User: The site I'm looking at on 5-carboxymethyl-2-hydroxymuconate isomerase, from an Oceanospirillaceae bacterium, features a glycine where a helix turns into a loop. The binder is an antibody Fv.

Target: MPHCVIEISNQLSNSVTPEKLLRSVFEVHVKSGLFEPDHIKVRCTGYDHQVCGTGSDRFIHATSHIMAGRTPEQKKGLSNMIVQCLIDLGITSAAMSAQVVDLDPSYVTFSD

Starting Fv: VH: EVQLVESGGGLIQPGGSLRLSCAASGLTVSKYYMHWVRQAPGKGLEWVSVLGLEGDADYADSVKGRFTISRNNSKNTLYLQMNSLRAEDTAIYYCARVWNMGLSSWGQGTLVTVSS VL: DIQMTQSPSSVSASVGDRVTITCRASQGIDWSLAWYQQKPGKAPQLLIYAISSLQSGVPPRFSGSGSGTDFTLTITSLQPEDFASYYCQQIDYNMIITFGGGTKVEIK

Predicted complex (target, then binder):
Amino acid sequence: MPHCVIEISNQLSNSVTPEKLLRSVFEVHVKSGLFEPDHIKVRCTGYDHQVCGTGSDRFIHATSHIMAGRTPEQKKGLSNMIVQCLIDLGITSAAMSAQVVDLDPSYVTFSD
Amino acid sequence: EVQLVESGGGLIQPGGSLRLSCAASGLTVSKYYMHWVRQAPGKGLEWVSVLGLEGDADYADSVKGRFTISRNNSKNTLYLQMNSLRAEDTAIYYCARVWNMGLSSWGQGTLVTVSS
Amino acid sequence: DIQMTQSPSSVSASVGDRVTITCRASQGIDWSLAWYQQKPGKAPQLLIYAISSLQSGVPPRFSGSGSGTDFTLTITSLQPEDFASYYCQQIDYNMIITFGGGTKVEIK
Repeated sequence: MPHCVIEISNQLSNSVTPEKLLRSVFEVHVKSGLFEPDHIKVRCTGYDHQVCGTGSDRFIHATSHIMAGRTPEQKKGLSNMIVQCLIDLGITSAAMSAQVVDLDPSYVTFSD
Repeated sequence: EVQLVESGGGLIQPGGSLRLSCAASGLTVSKYYMHWVRQAPGKGLEWVSVLGLEGDADYADSVKGRFTISRNNSKNTLYLQMNSLRAEDTAIYYCARVWNMGLSSWGQGTLVTVSS
Repeated sequence: DIQMTQSPSSVSASVGDRVTITCRASQGIDWSLAWYQQKPGKAPQLLIYAISSLQSGVPPRFSGSGSGTDFTLTITSLQPEDFASYYCQQIDYNMIITFGGGTKVEIK
């Protein structure tokens, strides 16, 4: 863990491939130094229909679910790094946002 | 426990070349952003280079075009190829990696002296 | 590139003194500001990361603060083992690192 879920307007597929998006967001989590690389999971899901206040009706929003114990500064730093990553990919004319959320203590994982 | 060990330093004349090595244990170098940092005698710390996960690299302006960072994944070793060495490249060279948004793992350093 | 201006370049102090070191960035920086301690002949050691978070094993007399462009490392009661050089550092999104010029803390 982390689990990073990216919600994206399907109209952005001409601007960035899912493979490039996922790899770039994965790399941001590595750059932060907060996580063992083998624990990072990134995935995306697309939307065909949305309304956005920007008028372009395009968005990309990333939520990273992490183990509790990081400081607010570390979490905000990670969110800023994710948004900067999206900007650097050349995504424009879209609402871009990111957040970091602590996993509930009920979180369970299987390890080999 | 992470351990980084630099080697390959020595005395070289201006214009010469050296390759520095950083042997790693306790981490896999290809999975982390790895850095070289140097310190001239009696001076402060100066960042030199970073190697990314896909083999992409960035360099300080002072070494760009002369130094090349690389790795050998099977040997778990980071390298710094230094060409066209100048007197101002005289320094202790450290390898390091980022953890907790800081350089928390450092080697002990290897000395490079460039003098005629 | 972001420039880091650190002051003072040196300070003479006695055991028990309060020491304050400042670092100014040429532009606003996020949460990547770190502080290092370096003793002669040794590699630097991380003291503080993310502006104010103490690295494991660092005594509570060390503290970091600041925001935007202005940052401070404070030692509230200087001990004999604290006579060393101190560096601030930022790391940007592209993993490019900039250090401050350093501060040598010497025994008076």

Advisor: That is the target's Gly33, with numbering sequential along each chain. Binder residues carry VH or VL, and all others are the target's. Every structure and outcome here is computed, not measured.

User: What is the expected effect of VH Tyr32Arg?

Advisor: Binding is expected to drop sharply. The tyrosine hydrogen-bonds to Glu36 and rests against Pro37, while arginine yields no reliable pose. The ring's fit probably matters more than a charge near Glu36.

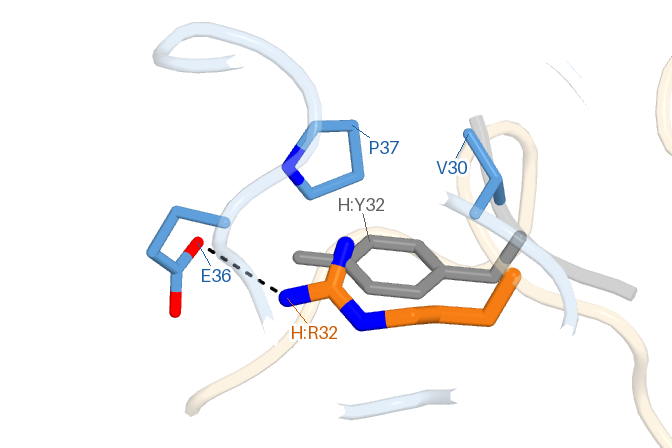
VH Tyr32Arg beside Val30, Glu36 and Pro37, with the old side chain gray, the new one orange and target residues blue. Dashes in these pictures mark polar contacts in a single prediction; only those that persist from model to model count as bonds in the text.

User: Should I worry about VL Asp30Tyr?

Advisor: No, predicted binding stays about level. Aspartate grazes Asn80, and tyrosine adds a backbone hydrogen bond there without clear benefit. The start remains the running best.

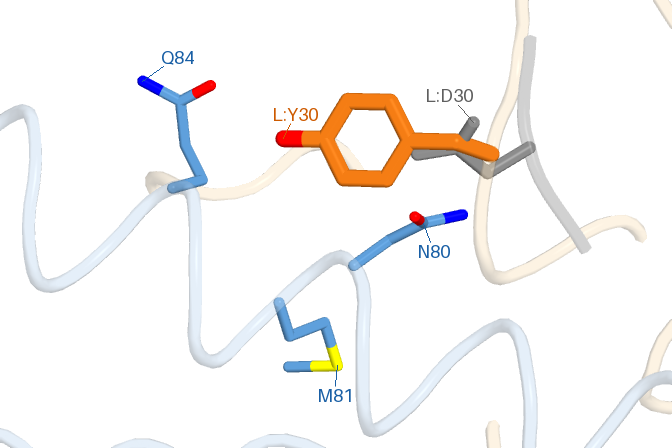
VL Asp30Tyr near Asn80, Met81 and Gln84.

User: Does VL Asp30His loosen the hold?

Advisor: No, the modelled hold is much the same. Histidine only brushes Asn80, as aspartate does, so the negative charge seems dispensable.

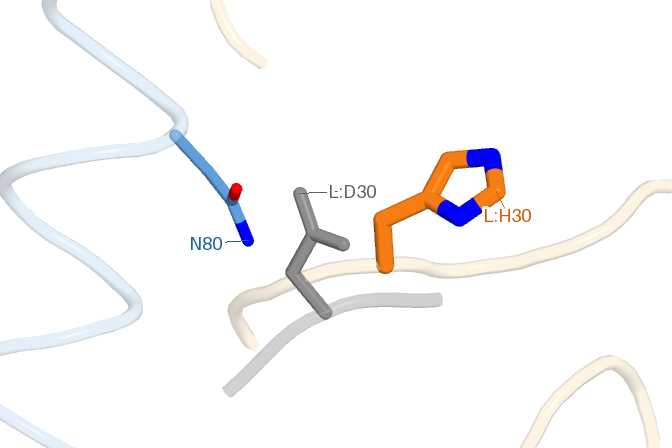
VL Asp30His next to Asn80.

User: What does VH Trp99Glu do?

Advisor: It is expected to diminish binding greatly. Tryptophan lies against Gly33 and Phe35, and the variant has no dependable pose. Glycine leaves backbone exposed for a flat ring to cover, which a small charged group probably cannot do.

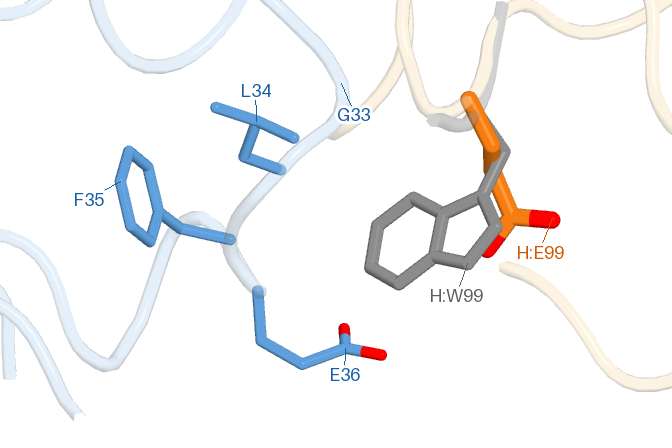
VH Trp99Glu laid onto the earlier design's pose, with Gly33, Leu34, Phe35 and Glu36.

User: Could VL Ala50Tyr wreck binding?

Advisor: Yes, binding is predicted to be far worse. Alanine just reaches Glu73, and tyrosine leaves the pose uncertain, perhaps for lack of room.

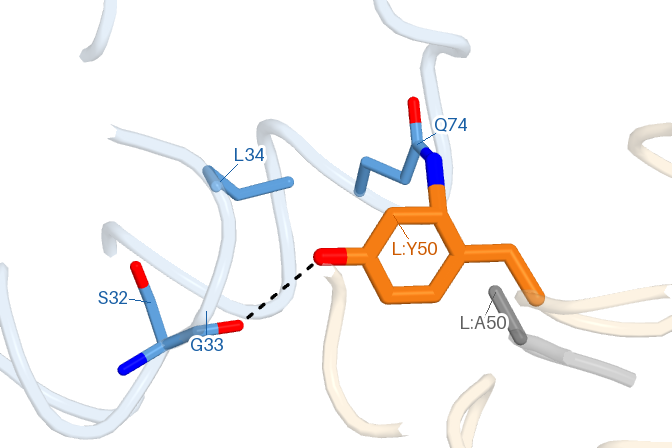
VL Ala50Tyr with Ser32, Gly33, Leu34 and Gln74.

User: Do VH Val98Ile and VH Trp99Met together reduce the hold?

Advisor: Yes, the predicted hold is much weaker. Valine skims Lys31, Ser32 and Gly33 beside the tryptophan, and the pair gives no trustworthy pose. Losing the ring is a plausible cause, but this variant cannot separate the changes.

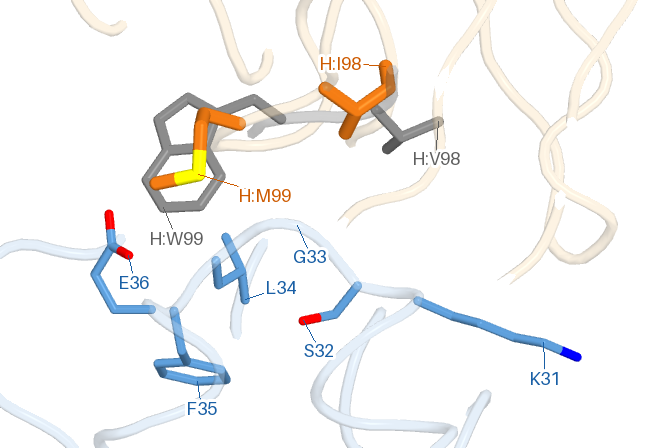
VH Val98Ile and VH Trp99Met along the stretch from Lys31 to Glu36.

User: What should I expect from VH Glu54Ser with VH Asn100Lys?

Advisor: A large fall in predicted binding. In the running best, VH Glu54 sits near the like-charged Glu27, and VH Asn100 bonds backbone to backbone with Gly33. Any relief of repulsion is apparently outweighed, but without a credible pose neither change can be singled out.

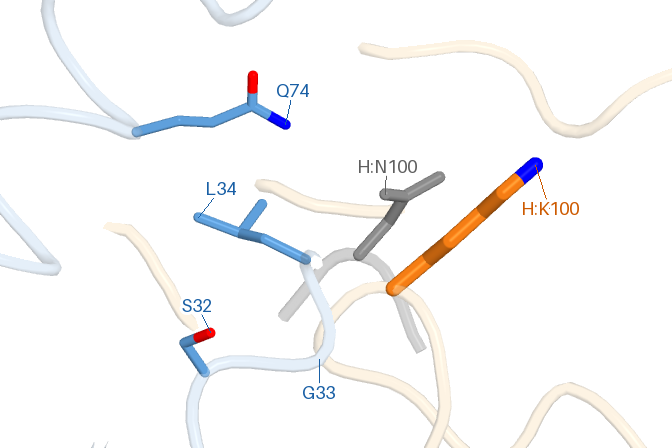
VH Asn100Lys near Ser32, Gly33, Leu34 and Gln74.

User: Is VL Ser53His a risk?

Advisor: Yes, binding is predicted to worsen. Serine lightly touches Thr71, and histidine gives no settled pose, possibly because its ring is too bulky.

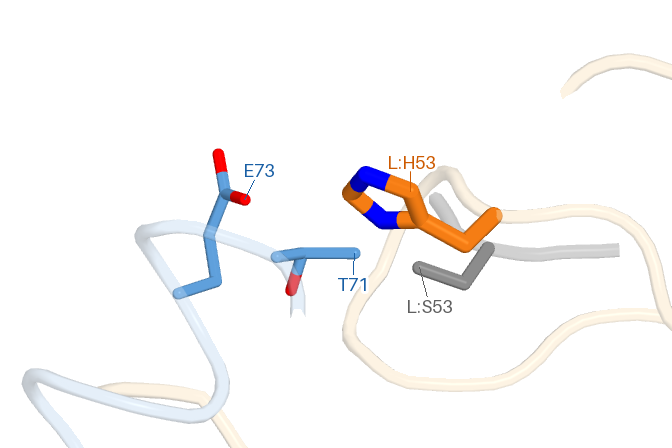
VL Ser53His beside Thr71 and Glu73.

User: Does VL Tyr93Leu weaken the hold?

Advisor: No, the modelled hold becomes firmer, making this the running best. Leucine keeps the backbone hydrogen bond to Lys31 and contact with Met81 and Gln84, while giving up Val28, Cys85 and Asp88. Hydrogen bonds appear from VH Asn100 to Gln74 and from VL Ser53 to Thr71, so the smaller side chain may let the Fv seat better.

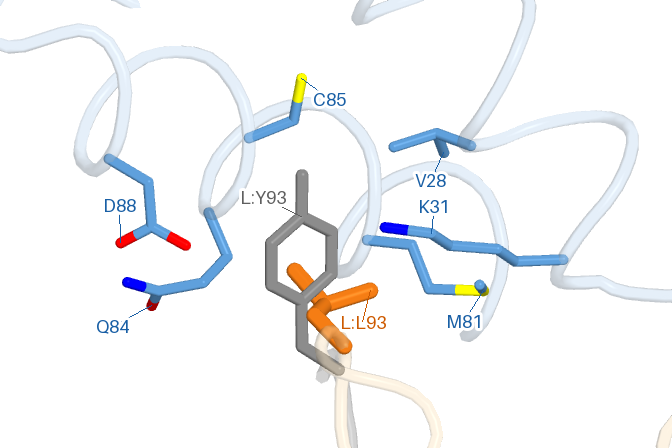
VL Tyr93Leu among Val28, Lys31, Met81, Gln84, Cys85 and Asp88.

User: What is the effect of VH Val98Ile alone?

Advisor: Little or none is expected, and it is not kept. Isoleucine skims the same residues as valine. VH Glu54 gains a salt bridge with Arg23, and VL Tyr49 replaces VH Asn100 in hydrogen bonding to Gln74, with no net gain.

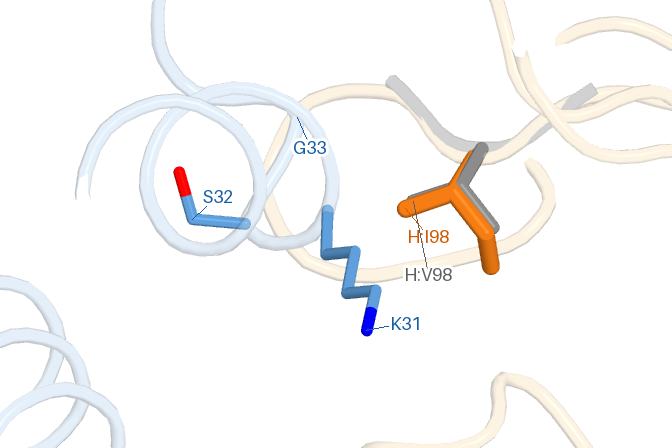
VH Val98Ile by Lys31, Ser32 and Gly33.

User: Should VH Leu53Arg with VH Val98Ile concern me?

Advisor: No, the pair is predicted to enhance binding and becomes the running best. Arginine retains leucine's contact with Val30 and adds a salt bridge to Glu27. VH Tyr33 also hydrogen-bonds to Glu27, though the bond from VH Asn100 to Gln74 goes. Since the isoleucine alone is neutral and still makes only light contact, arginine probably supplies the gain.

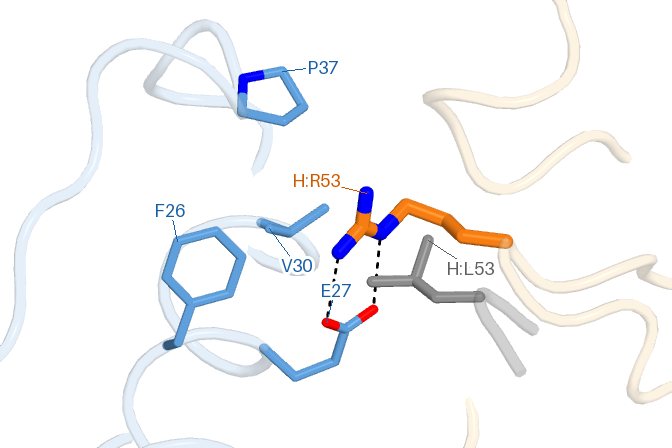
VH Leu53Arg with Phe26, Glu27, Val30 and Pro37.

User: Does VH Glu54Arg reduce the hold?

Advisor: Yes, the computed hold is reduced. In the running best, the glutamate forms a salt bridge with Arg23. Arginine puts a like charge there instead, which probably repels it.

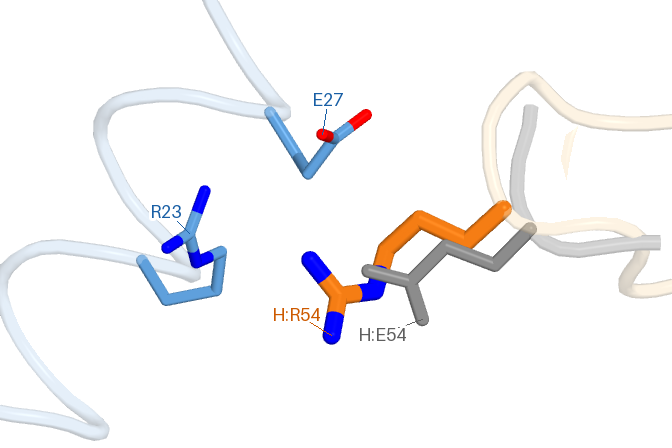
VH Glu54Arg near Arg23 and Glu27.

User: How does VH Met101Leu affect binding?

Advisor: It is expected to diminish it. Leucine preserves the backbone hydrogen bond and contact with Ser32 but loses Leu34, Gln74 and Gly77. A new hydrogen bond from VL Tyr49 to Gln74 does not compensate. Methionine's longer, unbranched chain seems to reach where leucine cannot.

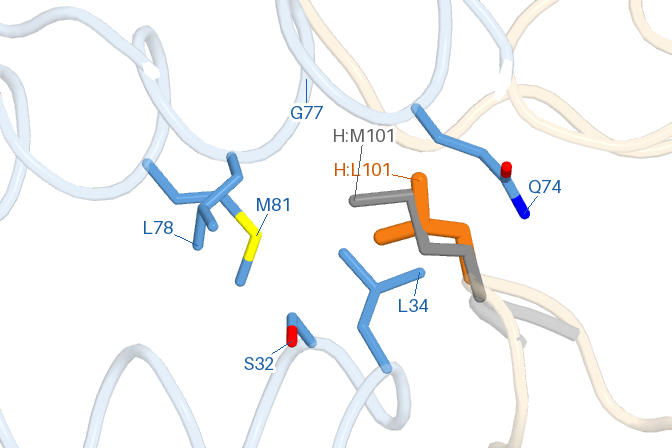
VH Met101Leu amid Ser32, Leu34, Gln74, Gly77, Leu78 and Met81.

User: Might VH Tyr33Arg harm binding?

Advisor: Yes, predicted binding is far worse. Tyrosine hydrogen-bonds to Glu27 and lies across Val30 and Lys31, whereas arginine gives no convincing pose. It could in principle pair with Glu27, but probably misses the ring's fit and brings positive charge close to Lys31.

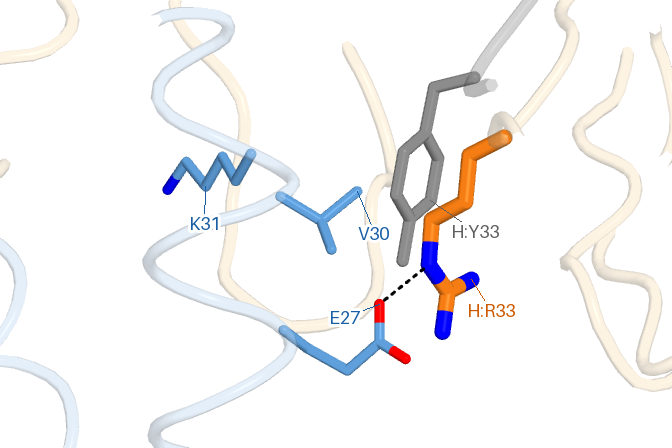
VH Tyr33Arg facing Glu27, Val30 and Lys31.

User: Do VH Tyr33Leu and VL Leu93Ile loosen the grip?

Advisor: Yes, the modelled grip is far weaker, with no reliable pose. VH Leu33 lacks the hydroxyl for Glu27, and VL Ile93 branches closer to the backbone, which may fit poorly against Met81 and Gln84. Either or both could be responsible.

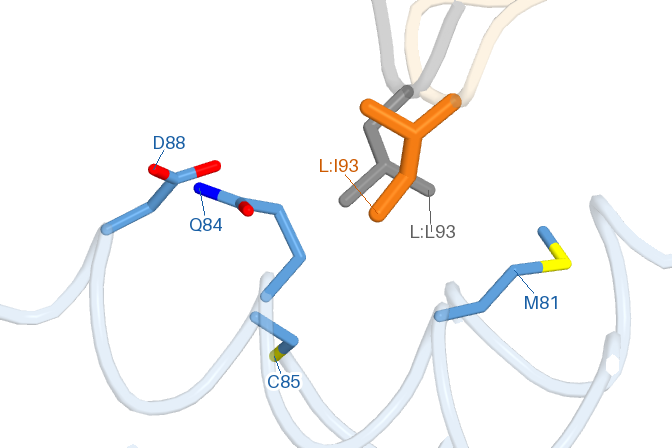
VL Leu93Ile near Met81, Gln84, Cys85 and Asp88.

User: What is expected of VH Tyr33Ser with VL Tyr49Gly?

Advisor: Much poorer binding is expected. Serine loses Glu27 and Val30 and only grazes Lys31, while glycine abandons the framework tyrosine's contact with Gln74. VL contacts with Thr71, Glu73 and Gly77 also vanish, and VH Glu54 nears Glu27, despite new hydrogen bonds to Gln74. Removing both rings seems to unseat the Fv, though their shares are unclear.

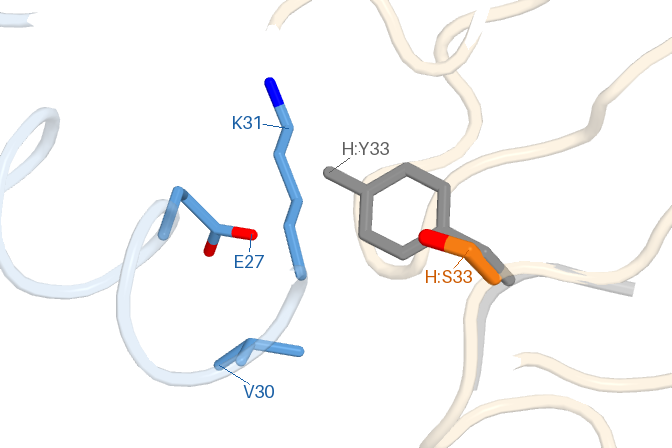
VH Tyr33Ser opposite Glu27, Val30 and Lys31.

User: Should I worry about VL Asp30Tyr on the present running best?

Advisor: No, here it is predicted to enhance binding, and it is kept. Both aspartate and tyrosine now lie against Asn80 with a backbone hydrogen bond, so the contacts don't explain the gain. The same change is neutral on the starting design, suggesting that its value depends on the other changes.

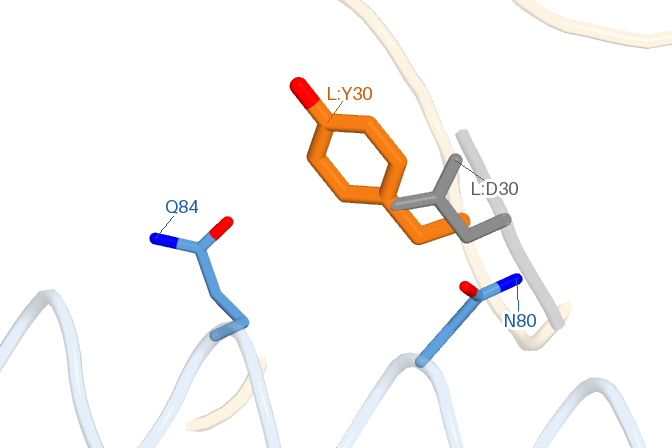
VL Asp30Tyr beside Asn80 and Gln84.

User: Which design is best overall?

Advisor: The one carrying VH Leu53Arg, VH Val98Ile, VL Asp30Tyr and VL Tyr93Leu. It is predicted to bind far better than the start, though its modelled interface is only moderately certain.

Final Fv: VH: EVQLVESGGGLIQPGGSLRLSCAASGLTVSKYYMHWVRQAPGKGLEWVSVLGREGDADYADSVKGRFTISRNNSKNTLYLQMNSLRAEDTAIYYCARIWNMGLSSWGQGTLVTVSS VL: DIQMTQSPSSVSASVGDRVTITCRASQGIYWSLAWYQQKPGKAPQLLIYAISSLQSGVPPRFSGSGSGTDFTLTITSLQPEDFASYYCQQIDLNMIITFGGGTKVEIK

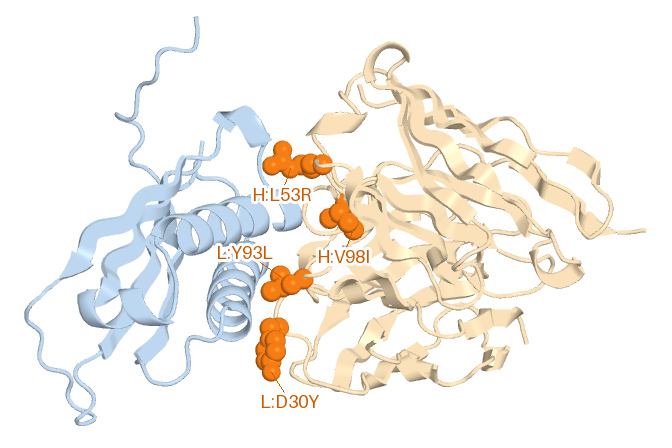
The whole final complex, with the target pale blue, the binder pale orange and side chains that differ from the start as orange spheres.

User: So what does this target want from a binder?

Advisor: The predictions favor aromatic rings around the helix end and loop: VH Trp99 over Gly33 and Phe35, VH Tyr32 at Glu36 and Pro37, and VH Tyr33 across Glu27, Val30 and Lys31. VH Asn100 and VH Met101 supply backbone hydrogen bonds, and the methionine's long, flexible chain reaches Leu34, Gln74 and Gly77.

They also favor matched charges, with VH Arg53 at Glu27 and VH Lys31 at Asp38. On the helix bearing Asn80 and Met81, they prefer a compact VL Leu93 and, in this context, VL Tyr30.

They argue against replacing those VH rings, putting positive charge at VH 54 near Arg23, or adding bulky rings at VL Ala50 and VL Ser53, where small side chains suit the surface by Thr71 and Glu73.